Designing a small helical binder for ribosomal protein uL23

We begin with a 67-residue minibinder that lays two helices against uL23, a protein of the large ribosomal subunit of Thermus thermophilus.

The target: MKTAYDVILAPVLSEKAYAGFAEGKYTFWVHPKATKTEIKNAVETAFKVKVVKVNTLHVRGKKKRLGRYLGKRPDRKKAIVQVAPGQKIEALEGLI

The starting binder: QRPLSEEELREELERLEDRYAEFAEREHRRARRRGGSDEAFEEFVRRWPEILREFLREYRERRRRAQ

Folding the sequences together gives this model.
Amino acid sequence: MKTAYDVILAPVLSEKAYAGFAEGKYTFWVHPKATKTEIKNAVETAFKVKVVKVNTLHVRGKKKRLGRYLGKRPDRKKAIVQVAPGQKIEALEGLI
Amino acid sequence: QRPLSEEELREELERLEDRYAEFAEREHRRARRRGGSDEAFEEFVRRWPEILREFLREYRERRRRAQ
Repeated sequence: MKTAYDVILAPVLSEKAYAGFAEGKYTFWVHPKATKTEIKNAVETAFKVKVVKVNTLHVRGKKKRLGRYLGKRPDRKKAIVQVAPGQKIEALEGLI
Repeated sequence: QRPLSEEELREELERLEDRYAEFAEREHRRARRRGGSDEAFEEFVRRWPEILREFLREYRERRRRAQ
């Protein structure tokens, strides 16, 4: 399954991610098995933008022990997407 | 009310992000049950401000309490 629905899960909630909006960088939670190519295609199709670069990183769900924290979240994947100069993802503009 | 330390702030923000990620993932699955079309995805994206509003409010409040 390679629709945008199966690739892009939600925007990442962090101050650092929002700082990137001015530079055309947008960060998403993506499906753990999504490839950079799938992410690029999904973002371009869903948001009608041109993607020039995709970086991904793995986020471990049990890296820290916080007191009696149990039932940690599963591992997740972030994608940092650079759109072409002069373009922006309108869906995320209202979050700032 | 005492200000949050830098370490306490970091822990609170990580916990909030985890709660957000779980909530967003659940909402993604719920929206996907309507179908995997591009139209269904557009509807889900329109809900992103609603999904995020409460979490963003809490995010900013934590930062304000930490100075």

Every structure and binding verdict here is computed, and none has been checked by experiment.

The binder's second helix follows a largely hydrophobic strip. Its Phe41 rests by target Tyr5 and Ile8, its Trp48 among target Pro11, Phe28, Phe47 and Leu92, and its Leu52 against target Pro11 and Leu95. On the first helix, binder Tyr20 and His28 hydrogen-bond to the target's backbone, while binder Arg32 pairs with target Asp6. Each round mutates the current lead, the best binder so far.

Q: Should we expect S37G, D38E and L52Y to boost binding?

A: Yes, a large boost is predicted, and this variant becomes the current lead. Binder Tyr52 keeps the leucine's contact with target Leu95, reaches target Leu13, Tyr18 and Phe21, and hydrogen-bonds to the target backbone at Val12 and Tyr18. Binder Gly37 and Glu38 make no lasting contact, so the broad aromatic ring is the likeliest cause, though it is not tested alone.

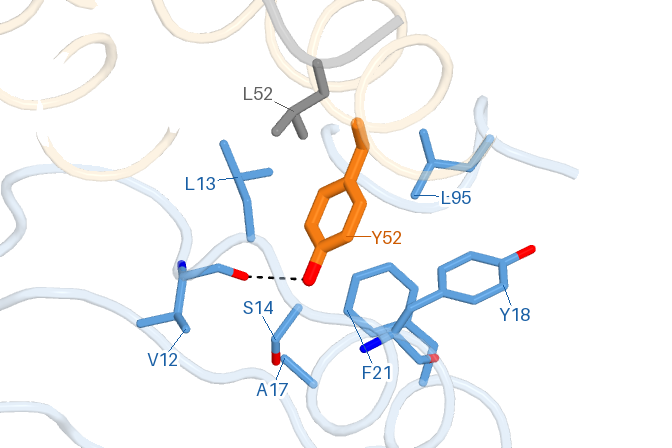
L52Y, with the old binder overlaid on the new pose, shows the old side chain in gray, the new in orange, and target residues including Val12, Leu13, Tyr18 and Phe21 in blue. Here and below, any dashes link polar atoms that lie close in one sampled model; the description keeps to bonds found in a majority of the models.

Q: True or false: the E17I, Y20M, W48M and Y52S variant is predicted to bind less tightly than the current lead?

A: True, far less tightly. The binder cannot be placed reliably, so there are no new contacts to read. It gives up aromatic rings at 20, 48 and 52, and methionine and little serine probably cannot cover the same hydrophobic surface.

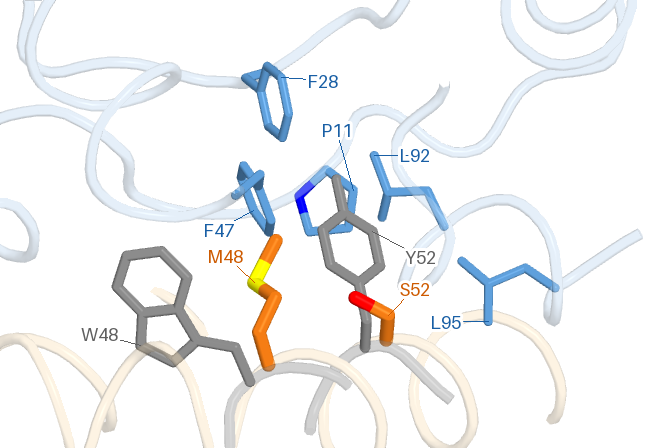
Y52S and W48M near target Pro11, Phe28, Phe47 and Leu95, with the old binder overlaid on the new pose.

Q: What happens to affinity with A21V, H28L, R32L and Y52E?

A: Predicted affinity falls steeply, again without a trustworthy pose. Leucine side chains cannot reproduce binder His28's hydrogen bond or Arg32's salt bridge. Glutamate at 52 would also bring a charge into an oily site, which is usually costly.

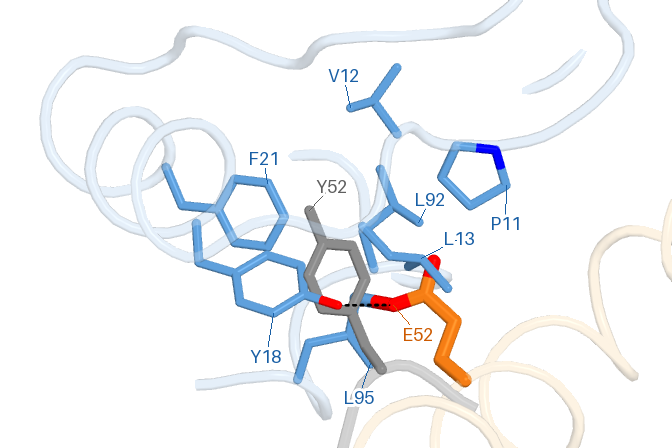
Y52E beside target Leu13, Tyr18, Phe21 and Leu95.

Q: Does the A21L, P49A and Y52Q variant retain, exceed or fall short of the current lead's binding?

A: It falls far short in the prediction, and the pose moves. Binder Leu21 adds a contact with target Arg76, and Ala49 settles against target Leu95. Binder Gln52 hydrogen-bonds to target Tyr18 but loses target Leu13 and Phe21, suggesting that a polar link is no substitute for the ring.

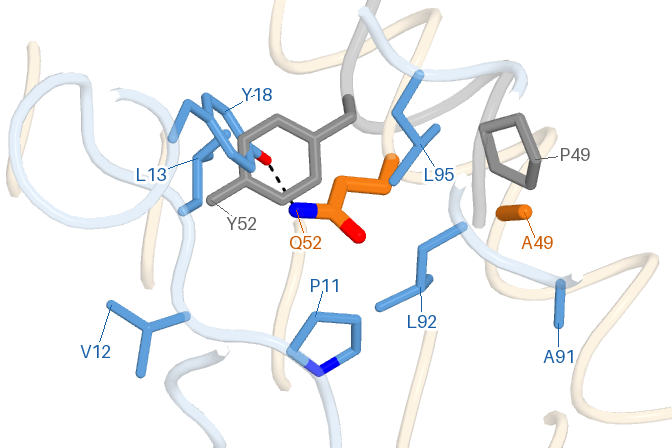
Y52Q and P49A near target Pro11, Tyr18 and Leu95.

Q: Should the combination H28L, F44Y and L56F be avoided?

A: Yes, modelled binding drops. Binder Tyr44 gains a hydrogen bond to the backbone of target Leu9, and Phe56 reaches target Glu15. However, binder Leu28 loses the backbone bond to target Tyr5, and Tyr52 loses its own to target Val12. Those losses may outweigh the gains.

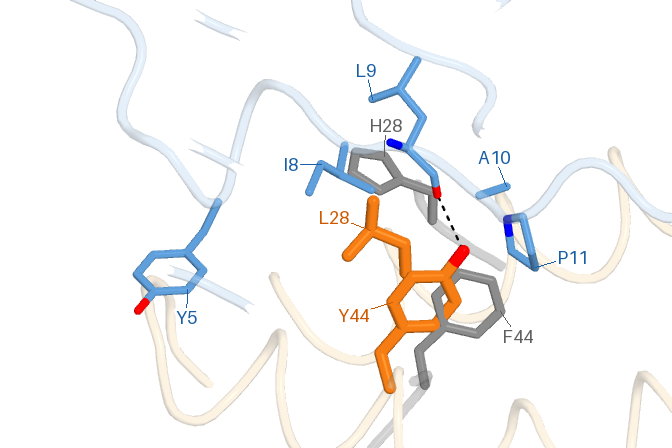
H28L and F44Y along target Tyr5, Leu9 and Ala10.

Q: Should we expect a boost from D18Y, V45M and Y59H?

A: No, expect a large decline. In the current lead, binder Asp18 touches target Lys62, Val45 touches target Tyr5, and Tyr59 hydrogen-bonds to target Glu15. The variant has no dependable pose, so contacts cannot tell us which change matters.

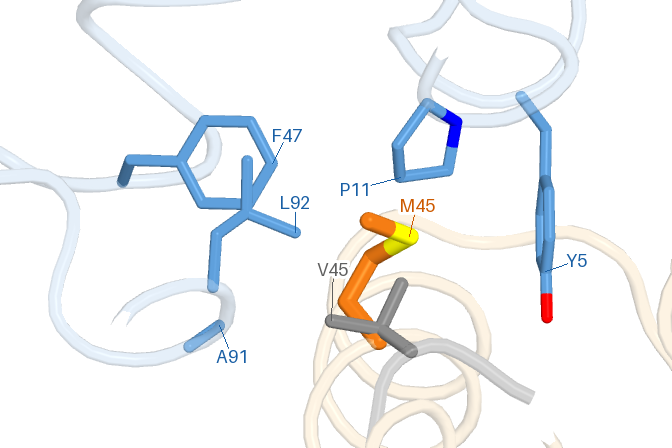
V45M with target Tyr5, Phe47, Ala91 and Leu92.

Q: True or false: A21L, A24M, H28R and R63E loosen predicted binding?

A: False; predicted binding tightens, and all four mutations carry forward. Binder Leu21 extends from target Trp29 to Arg76, and Met24 rests on target Ala10, which alanine only grazed. Binder Arg28 trades a backbone bond for a salt bridge with target Asp6. Fuller packing along the first helix plausibly outweighs placing binder Glu63 near the like-charged target Glu15.

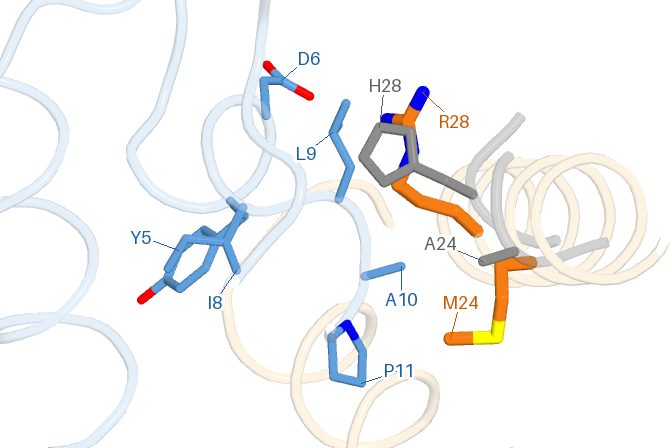
H28R and A24M beside target Asp6, Leu9 and Ala10.

Q: What happens to affinity when E14W, R53Q and R60F are introduced?

A: Computed affinity falls. Binder Trp14 lies against target Lys62 and Arg73 but cannot keep the salt bridge to that lysine. Binder Gln53 loses the backbone bond to target Gly94, and Phe60 loses the salt bridge to target Glu15. Removing these polar links together probably explains the decline.

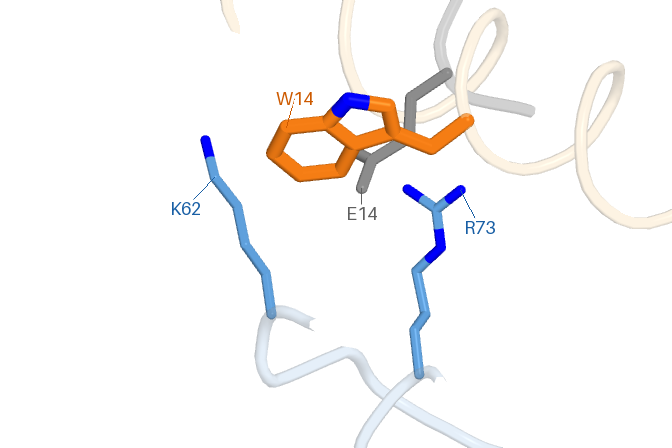
E14W beside target Lys62 and Arg73.

Q: With D18L, R32N, Y52F and R53F, does binding match, exceed or fall short of the current lead's?

A: It is predicted to fall short. The binder shifts, positions 18 and 32 lose their salt bridges to target Arg73 and Asp6, and position 53 lets go of target Gly94. Binder Phe52 keeps only target Leu13, but with so much moving we cannot blame its missing hydroxyl.

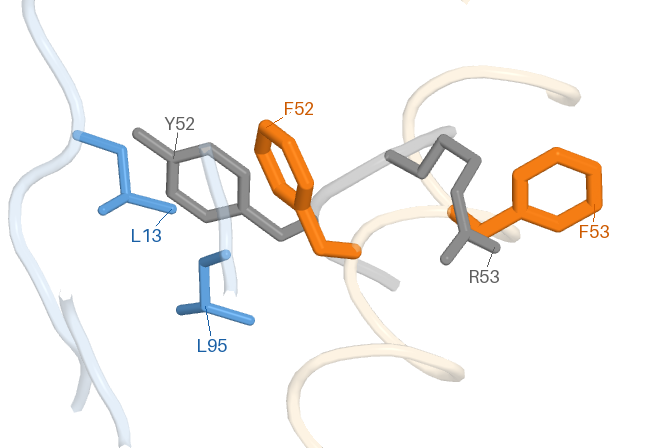
Y52F and R53F near target Leu13 and Leu95, with the old binder overlaid on the new pose.

Q: Should we steer clear of E25L, F44Y and R62L?

A: No, they boost predicted binding and join the current lead. Where binder Phe44 only brushed target Leu9, Tyr44 presses against it and hydrogen-bonds to its backbone. Binder Leu25 hardly reaches the target and Leu62 stays clear, so the new hydroxyl is the likeliest contributor. F44Y makes the same bond in round five, where its companions or the different background may mask a benefit.

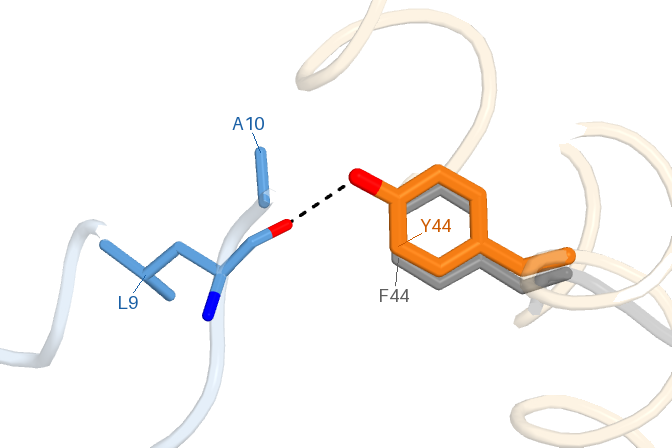
F44Y beside target Leu9 and Ala10.

Q: Should we expect D18Y, Y52L and R60Y to strengthen binding?

A: No, expect a decline. Binder Leu52 retreats to target Pro11 and Leu95, giving up the tyrosine's wider reach, which fits our reading of round one. Binder positions 18 and 60 also lose salt bridges to target Arg73 and Glu15, so the cost may be shared.

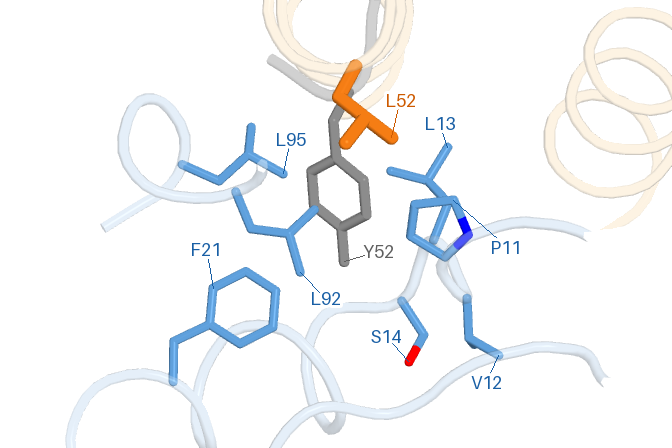
Y52L among target Pro11, Leu13, Phe21 and Leu95.

Q: True or false: the L25E, R28H and Y52K variant has weaker modelled binding than the current lead?

A: True, much weaker in the model. Binder Glu25 gains a salt bridge with target Arg76, and His28 bonds to the target backbone at Tyr5 and Ile8. Binder Lys52 still lies along the hydrophobic patch but loses target Pro11 and Val12. A flexible, charged chain seems a poor replacement for the ring.

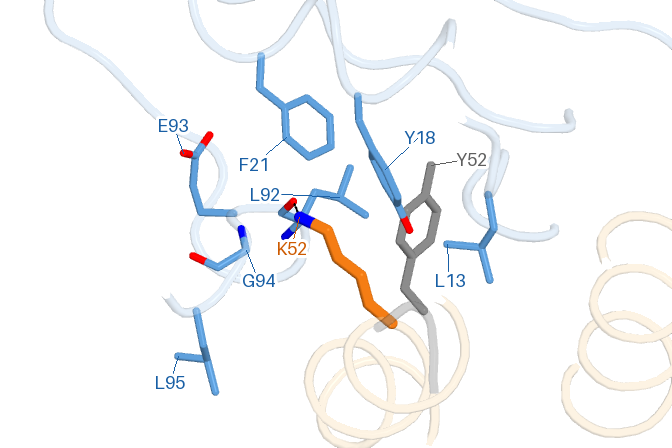
Y52K among target Leu13, Tyr18, Phe21 and Leu92.

Q: What do Y20L, L21E, Y52E and F55I do to affinity?

A: Expected affinity falls sharply. Binder Glu21 gains salt bridges with target Arg73 and Arg76. Yet binder Leu20 loses target Pro11, Glu52 loses target Tyr18, Phe21 and Leu95, and Ile55 only skims target Leu13. New charge pairs apparently cannot make up for lost aromatic packing.

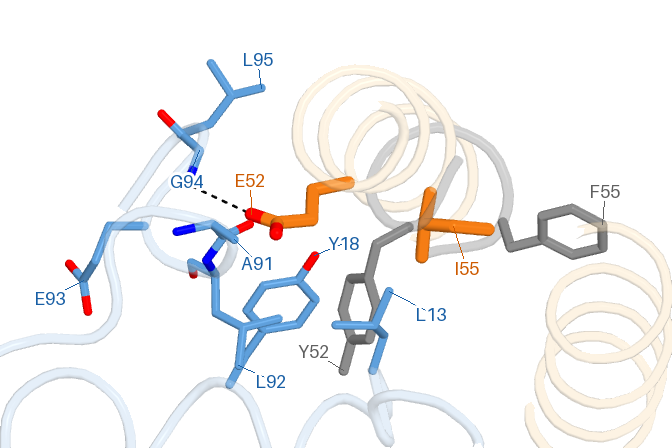
Y52E and F55I near target Leu13, Leu92 and Gly94.

Q: Does the Y52F, R53H and R60Y variant retain, exceed or fall short of the current lead's binding?

A: It roughly retains predicted binding, and the current lead stays. Binder Phe52 loses the bond to target Val12 but covers nearly the same patch, suggesting that the ring matters more than the hydroxyl. Compensation is possible, since binder His53 adds contacts with target Tyr18 and Leu95. Binder Tyr60 still touches target Glu15, without the salt bridge.

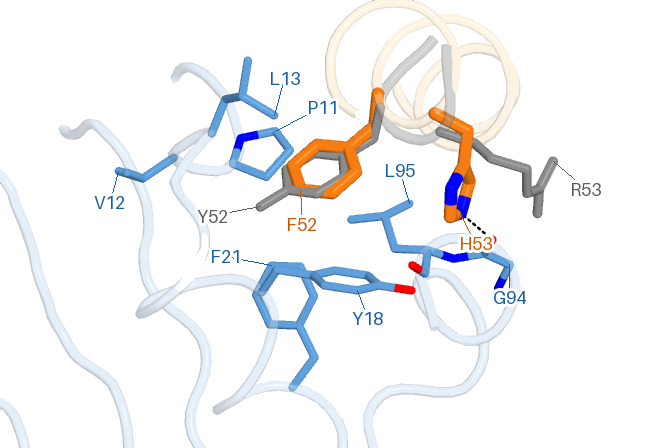
Y52F and R53H among target Tyr18, Phe21, Gly94 and Leu95.

Q: Should R28L, R32I and E63R be avoided?

A: On balance yes, though predicted binding drops only slightly. Binder positions 28 and 32 lose their backbone bonds to target Tyr5, and 32 also loses its salt bridge to target Asp6. Binder Arg63 turns a like-charge encounter with target Glu15 into a salt bridge, which may soften the loss.

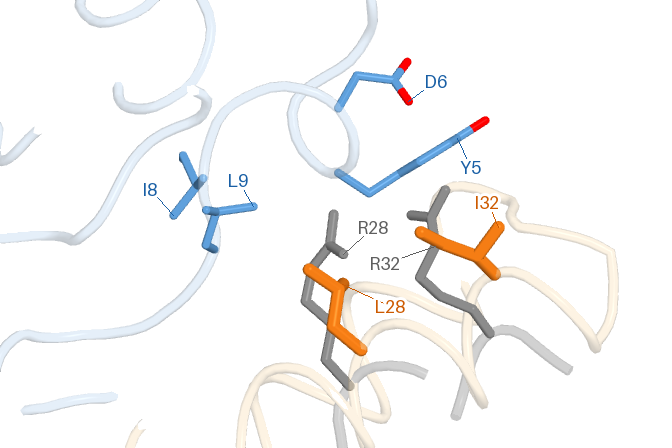
R28L and R32I beside target Tyr5, Asp6 and Leu9.

Q: Should we expect L25V, R28W and W48L to improve binding?

A: No, expect a steep decline. No reliable pose emerges. In the current lead, binder Trp48 spans target Pro11, Phe28, Phe47 and Leu92, and leucine probably underfills that site. Swapping the hydrogen-bonding binder Arg28 for bulky tryptophan may also hurt.

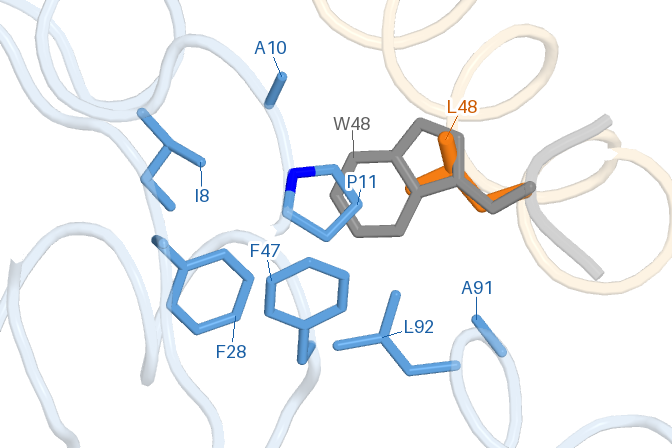
W48L among target Pro11, Phe28, Phe47 and Leu92.

The best design overall comes from round ten and carries A21L, A24M, E25L, H28R, S37G, D38E, F44Y, L52Y, R62L and R63E. Its interface is modelled with confidence, and its predicted binding is far better than the starting design's.

Its sequence: QRPLSEEELREELERLEDRYLEFMLRERRRARRRGGGEEAFEEYVRRWPEIYREFLREYRELERRAQ

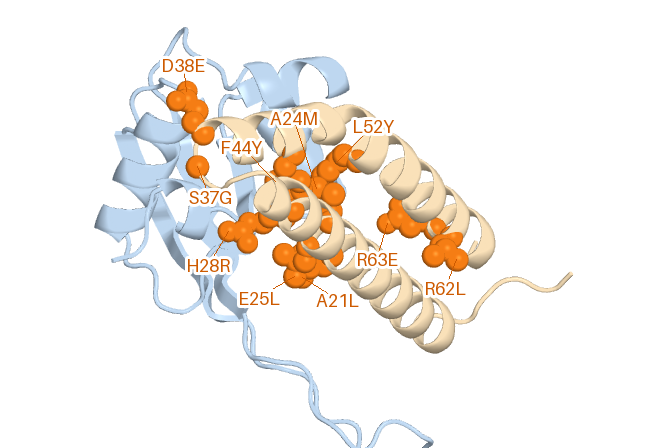
The whole final complex, with the target pale blue, the binder pale orange, and side chains that differ from the start as orange spheres.

So what does uL23 want from a binder? Mutations always arrive in groups here, so each lesson is an inference. Above all, the predictions favor large aromatic side chains on the binder's second helix: tryptophan at 48, against target Phe28 and Phe47, and tyrosine at 52, against target Leu13, Tyr18, Phe21 and Leu95. Phenylalanine can serve at 52 in some company. Binder Phe41, Val45, Phe55, Leu56 and Tyr59 extend this packing.

Around that core, the predictions favor binder tyrosines at 20 and 44, bonding to the target backbone at Pro11 and Leu9, and hydrophobic side chains larger than alanine at 21 and 24. At the edges they favor binder arginines at 28 and 32 near target Tyr5 and Asp6, and acidic residues at 14 and 18 facing target Lys62 and Arg73. They disfavor a small, charged or otherwise nonaromatic residue at binder position 52, a smaller one at 48, and stripping away several polar edge contacts at once.